Client: The target is EOG090X0O5J, from Anomopoda: MLSLKTAIGLNSNLFRFAFSRQIFLSSRKQVDSEEPPIDANETATPITVGLEKTINSVTLLGRVGSNPVKRGSLEHPVVTFSLATHSNYSYPNGEVSQKTEWHRICVFKPYLRESVLKFTNKGQRLLVQGRIIYGEVKENEGNFRHTCSIVADDVISFKNGA

The starting nanobody, numbered sequentially along its chain, is: QVQLVESGGGLVQAGDSLRLSCAASGRIFSDYYMAWFRQAPGKEREFVAAIDWDGDDPYYADSVRGRFTISKDNAKNTVNLRMNSLKSEDTAIYYCAAGHIWGPDELRYRSEYDYWGQGTQVTVSS

In silico complex, binder last:
């Protein structure tokens, strides 16, 4: 599900990259001012004949891994941070090890950006509800890497001891 | 607004050691990573080493693990790279970089770093 980012086929070259597995994003994509379409579960009404309803929903409860940073342009800002979640593994010898996954969180909604910038800090316990998107980041001339990000629809913080 | 200035490069013989320093000025947040990258002639810039600014968790590229040591001096706002057992393959311009990184798996990607120095040349002759 990568076509959402090219925002209605405004760039055929990006569209061709999407068919070949990747949407081209600028080196400032994490700071890209263009918000992915917010096609939040609008009904499968006849208004958009032929469109099949889908669900893209992610819920993460973890800790903030890096302080939020404002990126993008002044006209199209985005706030980004990482959220760490843990999985525990048990080995046959009784040992338990923990694996940490670092999720890329992007916040486009104006009120949510302001709230996150003001109140969210590294180490804080946070619930993020949103959707997953895939993109590309230009690494070098002609070289791109695939990225996975969570666009936050809601962020819920917890008080100490929660 | 971080400015980074590398120093310590030069011409050395294979097997020698060399120490690079990166002086940082401006605002450095405690959750920044500081890193060294290098670029050999005709090649792309590649990751060498990184360290968490407020911790002591160094990370190394496989090609330098065991030979290079990254360290920081918070009092002087510097990050150092001690390079031992240098090889001709280590010949490159070495760049200091800084930024907020999504997580440890992203440290090797140059696109994740916001601030860069101008580089210092290291030449290892055989």
């Amino acid at each position: 599900m990568l076509s959402l980012k090219t925002a209605i086929g405004l760039n055929s070259n990006l569209f061709r990259f999407a068919f070949s597995r990747q949407i081209f994003l600028s080196s400032r994509k994490q700071v890209d001012s263009e918000e992915p379409p917010i096609d939040a579960n609008e009904t499968a009404t006849p208004i958009t004949v032929g469109l099949e309803k889908t669900i893209n929903s992610v819920t993460l409860l973890g800790r903030v891994g890096s302080n939020p940073v404002k990126r993008g342009s002044l006209e199209h800002p985005v706030v980004t941070f990482s959220l760490a979640t843990h999985s525990n593994y048990s080995y046959p010898n009784g040992e338990v090890s923990q694996k940490t996954e670092w999720h890329r969180i992007c916040v486009f909604k104006p009120y949510l950006r302001e709230s996150v910038l003001k109140f969210t800090n590294k180490g804080q316990r946070l619930l993020v509800q949103g959707r997953i998107i895939y993109g590309e980041v230009k690494e070098n001339e002609g070289n791109f890497r695939h990225t996975c990000s969570i666009v936050a629809d809601d962020v819920i913080s917890f008080k100490n001891g929660a | 607004q971080v400015q980074l200035v590398e120093s310590g490069g030069g011409l050395v013989q294979a097997g020698d050691s060399l120490r690079l320093s990166c002086a940082a000025s401006g605002r450095i947040f405690s959750d920044y990573y500081m890193a060294w990258f290098r670029q050999a002639p005709g090649k792309e810039r590649e990751f060498v080493a990184a360290i968490d600014w407020d911790g002591d968790d160094p990370y190394y590229a496989d090609s330098v693990r065991g030979r290079f040591t990254i360290s920081k001096d918070n009092a002087k706002n510097t990050v150092n790279l001690r390079m031992n057992s240098l090889k001709s393959e280590d010949t490159a311009i070495y760049y200091c970089a800084a930024g907020h990184i999504w997580g440890p798996d992203e440290l090797r990607y140059r696109s994740e770093y916001d601030y860069w120095g101008q580089g210092t040349q290291v030449t290892v002759s055989s």

Consultant: Every structure and binding change here is a computed prediction, not a measurement.

Client: In the binder's CDR3, H100 rests on target V69, and Y109 on target E139 and R145. Is H100M+Y109F positive, negative, or null for affinity?

Consultant: Negative, the model predicts. The mutant has no reliable placement, and neither replacement can be blamed separately. The starting design remains the reference.

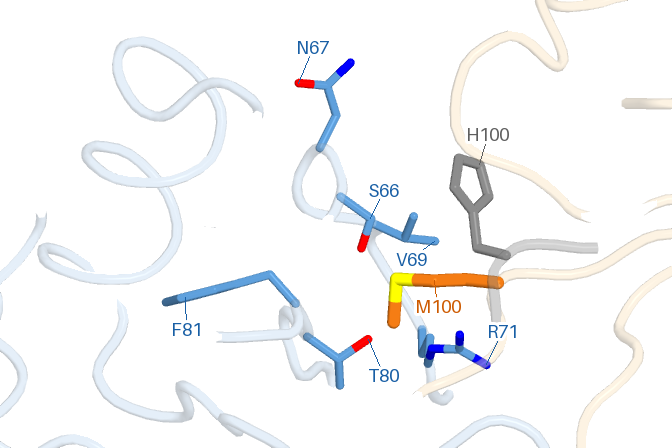
H100M near target V69 and R71, with the old side chain gray, the new one orange and target residues blue. Only one of the repeated predictions is pictured each time, with dashes for its possible hydrogen bonds; the text goes by what most predictions agree on, which may be fewer bonds.

Client: Does H100Y alone, at that contact with target V69, sacrifice binding strength?

Consultant: No, predicted strength is preserved. The binder shifts, and tyrosine touches target S66, V69 and R71, hydrogen-bonding to S66. The added contacts bring no clear advantage, so it is not kept.

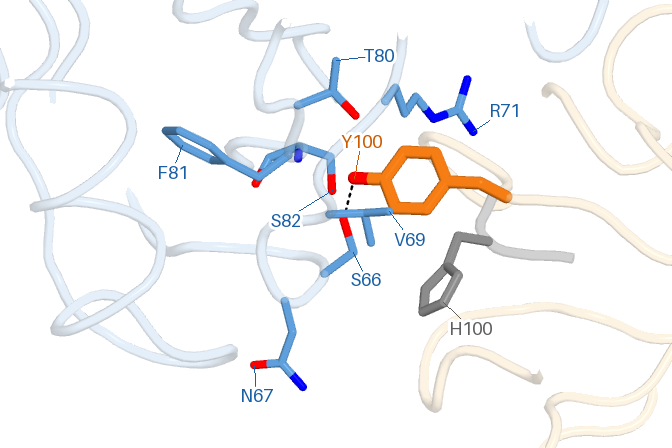
H100Y beside target S66, V69 and R71.

Client: CDR3's S111 hydrogen-bonds to target E139 and R145, while D114 forms a salt bridge with target R71. Is S111P+D114N beneficial, detrimental, or neutral?

Consultant: Strongly detrimental in the prediction, with no dependable pose. Proline lacks serine's hydroxyl and backbone NH, and asparagine lacks aspartate's charge. Either loss could be responsible.

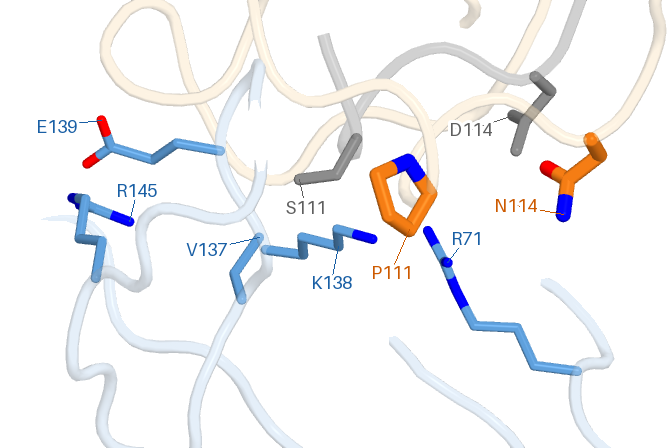
S111P+D114N with target R71, E139 and R145.

Client: CDR3's I101 only grazes target S66. Does I101S improve binding?

Consultant: No, it's predicted to be roughly neutral and is not retained. Serine also just brushes S66, while binder D31 loses a hydrogen bond to target N67's backbone. Isoleucine apparently contributes little.

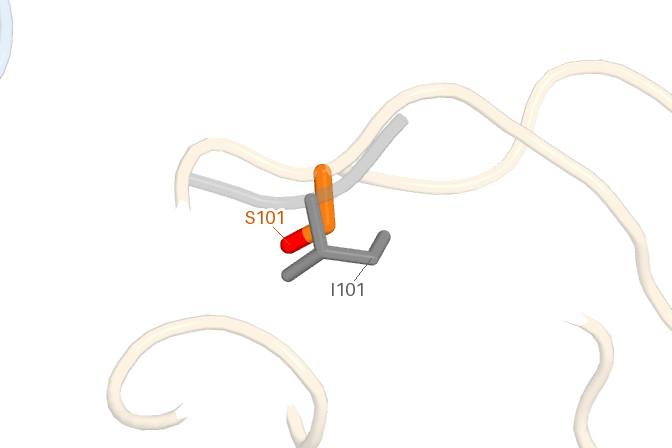
I101S, with no target residue close enough to draw.

Client: CDR2's D54 makes a salt bridge with target K122. Does binding drop with D54Y?

Consultant: Yes, modelled binding drops, and the docking becomes uncertain. Losing the charge pair or adding a bulky ring may explain it.

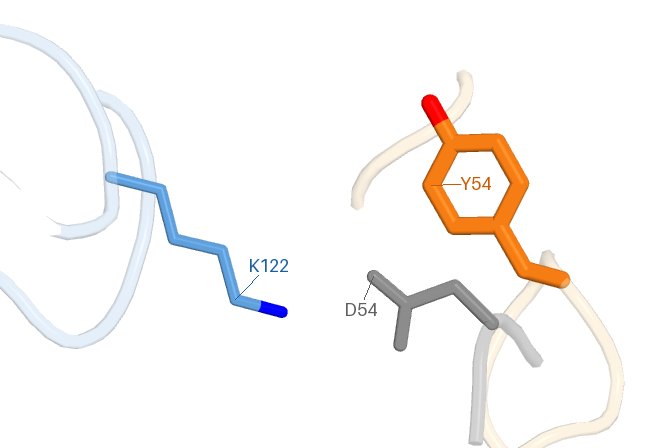
D54Y beside target K122.

Client: Does Y109D, replacing the ring lying against target E139 and R145, disrupt association?

Consultant: Yes, predicted association is severely disrupted, leaving no trustworthy pose. Aspartate probably gives up the packing and may repel target E139.

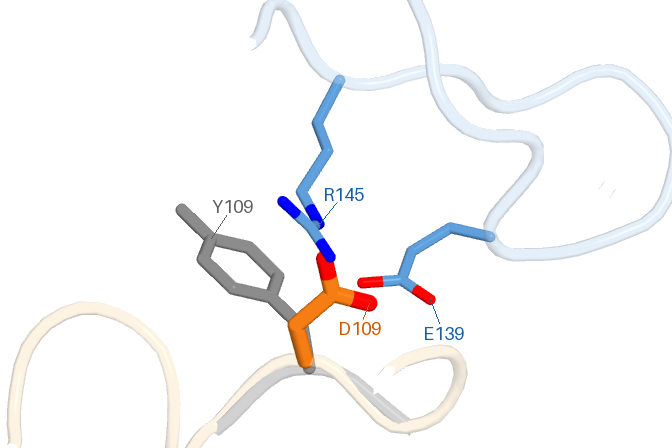
Y109D laid onto the earlier pose, with target E139 and R145.

Client: Y109L puts a hydrophobic side chain at that same contact. How do you rate it for affinity?

Consultant: Strongly negative, by the prediction, and again the binder's position is unresolved. Hydrophobicity alone seems insufficient: tyrosine's flat ring, its hydroxyl, or both may suit these long charged side chains.

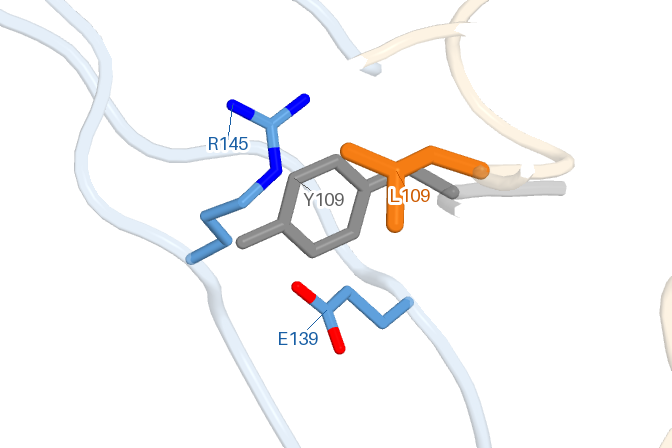
Y109L with target E139 and R145.

Client: CDR2's W53 has no consistent target contact. Does W53Q sacrifice binding strength?

Consultant: No, predicted strength improves, and this mutant becomes the reference. Glutamine nestles against target N67 and hydrogen-bonds to its backbone. As the pose shifts, binder D57 pairs with target K122, and binder H100 reaches target R71. Binder D31 trades contacts with target N67 for V69, and binder W102 loses packing against target S82. A slimmer, polar side chain probably fits this target loop better.

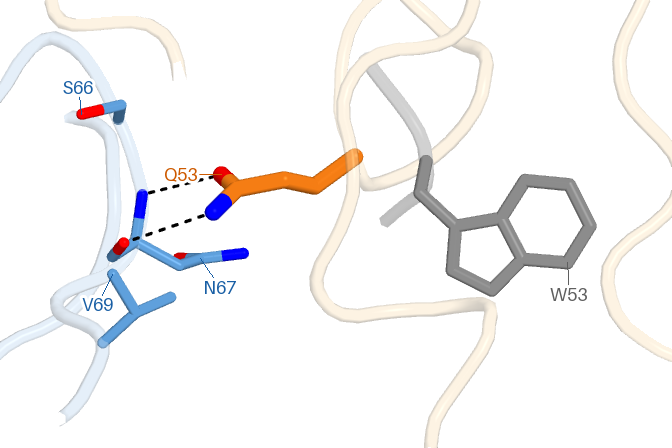
W53Q near target S66, N67 and V69, with the old binder laid onto the new pose.

Client: CDR2's D57 now has that salt bridge to target K122. Which label fits D57E: beneficial, detrimental, or neutral?

Consultant: Detrimental, as modelled. Glutamate finds no lasting contact, and binder W102 exchanges its backbone hydrogen bond to target S82 for packing. Since the charge is unchanged, the extra length is the likely problem.

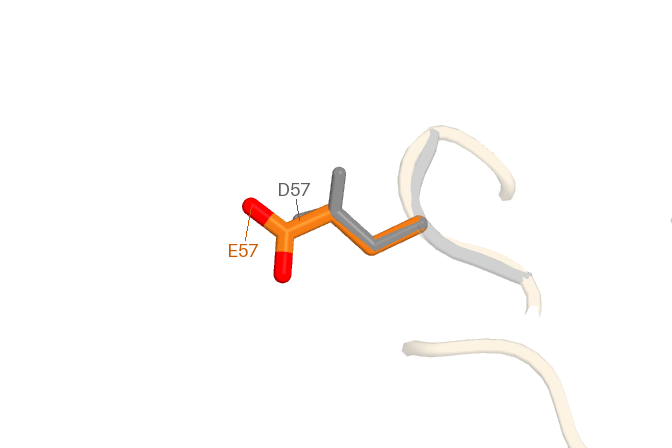
D57E, with the old binder laid onto the new pose and no target residue near enough to draw.

Client: Binder H100 lies against target V69 and R71, while I101 skims target S66. Does H100Y+I101F improve binding?

Consultant: Yes, predicted binding improves greatly, and both replacements join the reference. Tyrosine keeps histidine's partners, while phenylalanine settles against target G65, S66 and W102. That new aromatic packing is a plausible cause, since H100Y alone is neutral in the starting design, but no mutant isolates I101F.

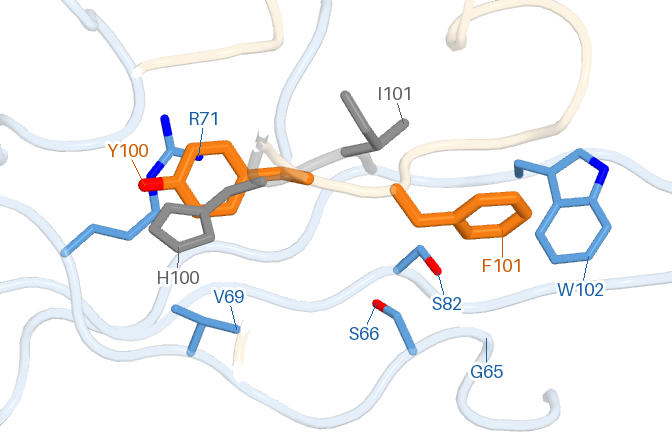
H100Y+I101F with target G65, S66, V69, R71 and W102.

Client: In this reference, CDR2's D52 forms a salt bridge with target K122. Does binding drop with D52T?

Consultant: Yes, computed binding drops sharply. Threonine makes no stable contact, and binder Q53 lets go of target N67, although CDR3 gains contacts. The charge pair may help hold CDR2 in place.

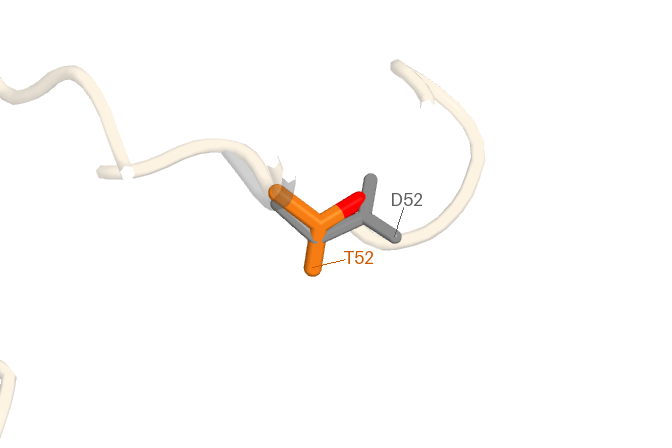
D52T, with the old binder laid onto the new pose and no target residue within drawing range.

Client: CDR3's P104 sits against target W102. Does P104Y disrupt association?

Consultant: Yes, association is expected to weaken. Tyrosine has no steady partner, the binder moves, and its D57 loses target K122. Proline's compact ring probably fits the tryptophan while shaping the loop.

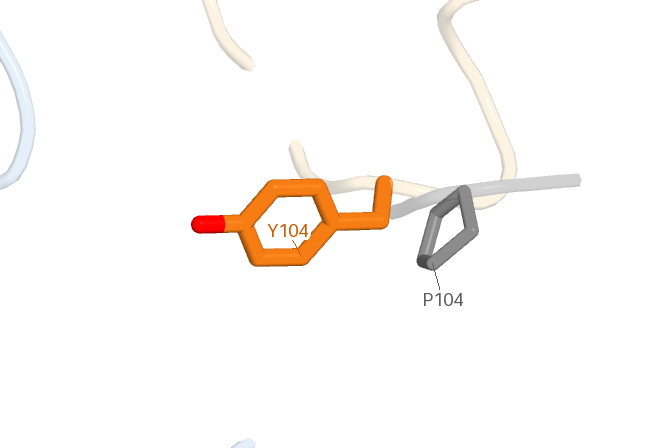
P104Y, with the old binder laid onto the new pose and no target residue close enough to show.

Client: Binder Y109 still leans on target E139 and R145. How do you rate Y109P for affinity?

Consultant: Strongly negative in the model. Proline touches R145 but not E139, the pose shifts, and binder Q53 loses packing against target N67. Proline likely covers too little surface and may distort CDR3.

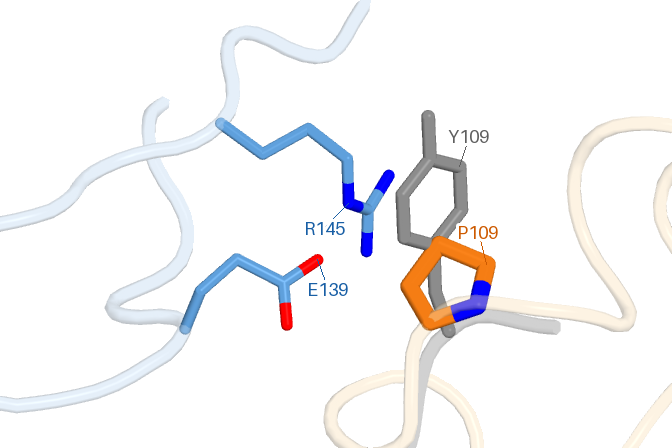
Y109P with target E139 and R145.

Client: Binder F101 contacts target G65, S66 and W102. Does F101K sacrifice binding strength?

Consultant: Yes, much predicted strength is lost. Lysine makes a backbone hydrogen bond to target S66 but loses the ring's packing. Despite some new contacts in the shifted pose, binder D52 and Q53 release target K122 and N67. The ring may therefore help seat CDR2 as well.

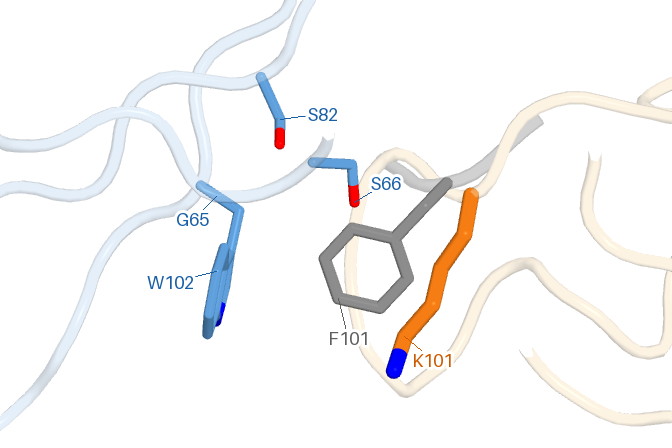
F101K with target G65, S66, S82 and W102.

Client: Binder Y100 rests on target V69 and R71. Is Y100M beneficial, detrimental, or neutral?

Consultant: Beneficial, the model predicts, so this becomes the reference. Methionine keeps both partners, and binder F101 gains a backbone hydrogen bond to target S82. A flexible side chain may let the loop settle better. This casts suspicion on Y109F in the first mutant, though the backgrounds differ.

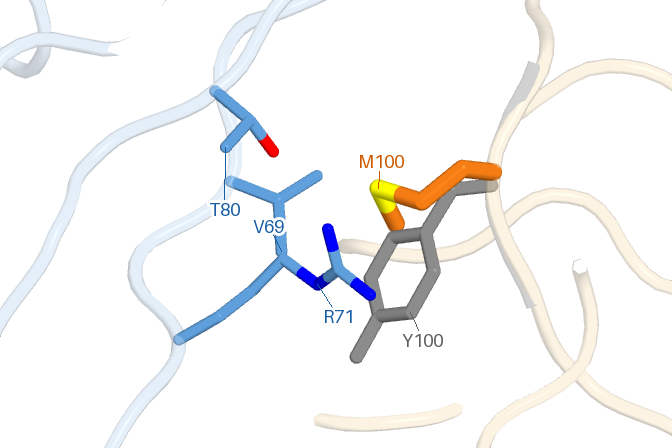
Y100M with target V69, R71 and T80.

Client: CDR1's F29 has no regular target contact, while CDR3's E106 forms salt bridges with target R104 and R145. Does F29N+E106S improve binding?

Consultant: No, it's roughly neutral in the prediction, and the reference stands. The pose shifts, and neither new residue holds onto the target. Binder E112, which pairs with the same arginines, may make E106 dispensable.

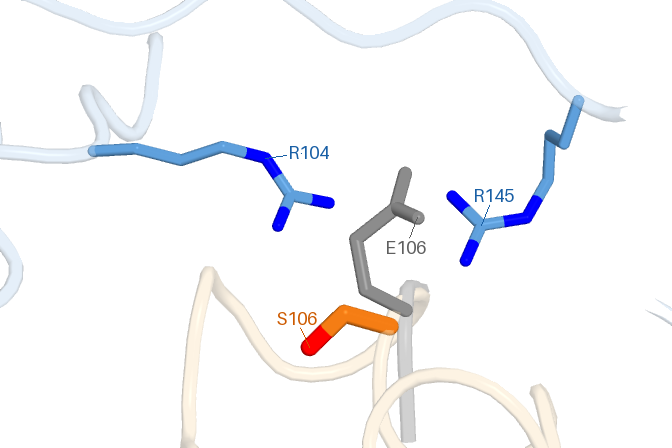
E106S with target R104 and R145.

Client: D52L replaces an aspartate paired with target K122. Does binding drop?

Consultant: Yes, predicted binding drops steeply. Leucine touches K122 and binder D54 picks up a salt bridge to it, while binder Y33 loses target S66. Together with D52T, this suggests the charge is needed at position 52 itself.

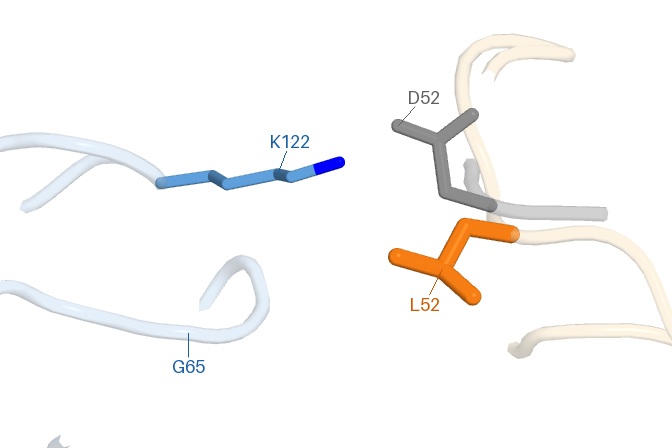
D52L with target G65 and K122.

Client: Does P104I, changing the proline that lies on target W102, disrupt association?

Consultant: Yes, modelled association is badly disrupted. Isoleucine makes no persistent contact, and binder Y33 and F101 lose their packing against target S66, despite gains elsewhere. As with P104Y, proline's shape seems to matter more than hydrophobic bulk.

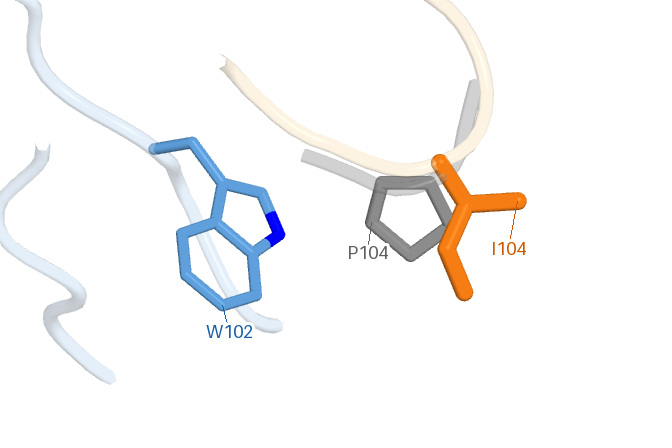
P104I beside target W102.

Client: Which design is best overall?

Consultant: The one carrying W53Q+H100M+I101F, predicted to bind far better than the start, with a confidently modelled interface: QVQLVESGGGLVQAGDSLRLSCAASGRIFSDYYMAWFRQAPGKEREFVAAIDQDGDDPYYADSVRGRFTISKDNAKNTVNLRMNSLKSEDTAIYYCAAGMFWGPDELRYRSEYDYWGQGTQVTVSS

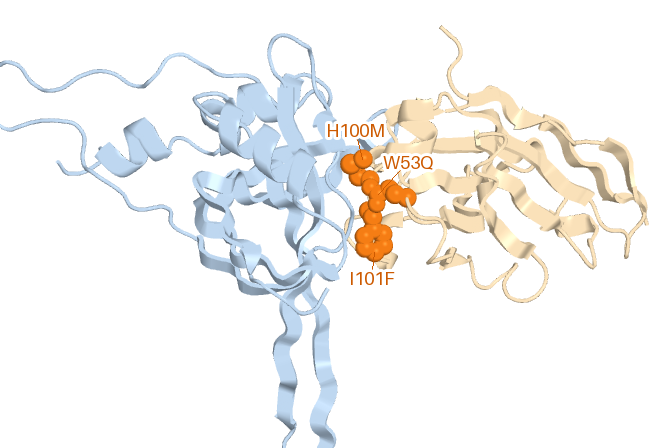
The final complex, with the target pale blue, the binder pale orange and the side chains of W53Q+H100M+I101F as orange spheres.

Client: What does this target want from a binder?

Consultant: The predictions favor a CDR3 with a nonpolar core. Flexible M100 lies on target V69 and R71, and aromatic F101 on target S66 and W102, with compact P104 against that same tryptophan. The binder's own W102 covers target T80, F81, S82 and R104, while Y109 spans target E139 and R145.

Around that core, they favor acidic and polar partners: short aspartates at 52 and 57 for target K122, and glutamine at 53 for target N67's backbone. Binder S111 hydrogen-bonds to target E139 and R145, and binder E112 and D114 pair with target arginines, though none of these three is tested alone. Binder E106 appears more forgiving.

The predictions argue against removing the charge at 52, lengthening 57, putting lysine at 101, replacing P104 or Y109, and combining S111P with D114N.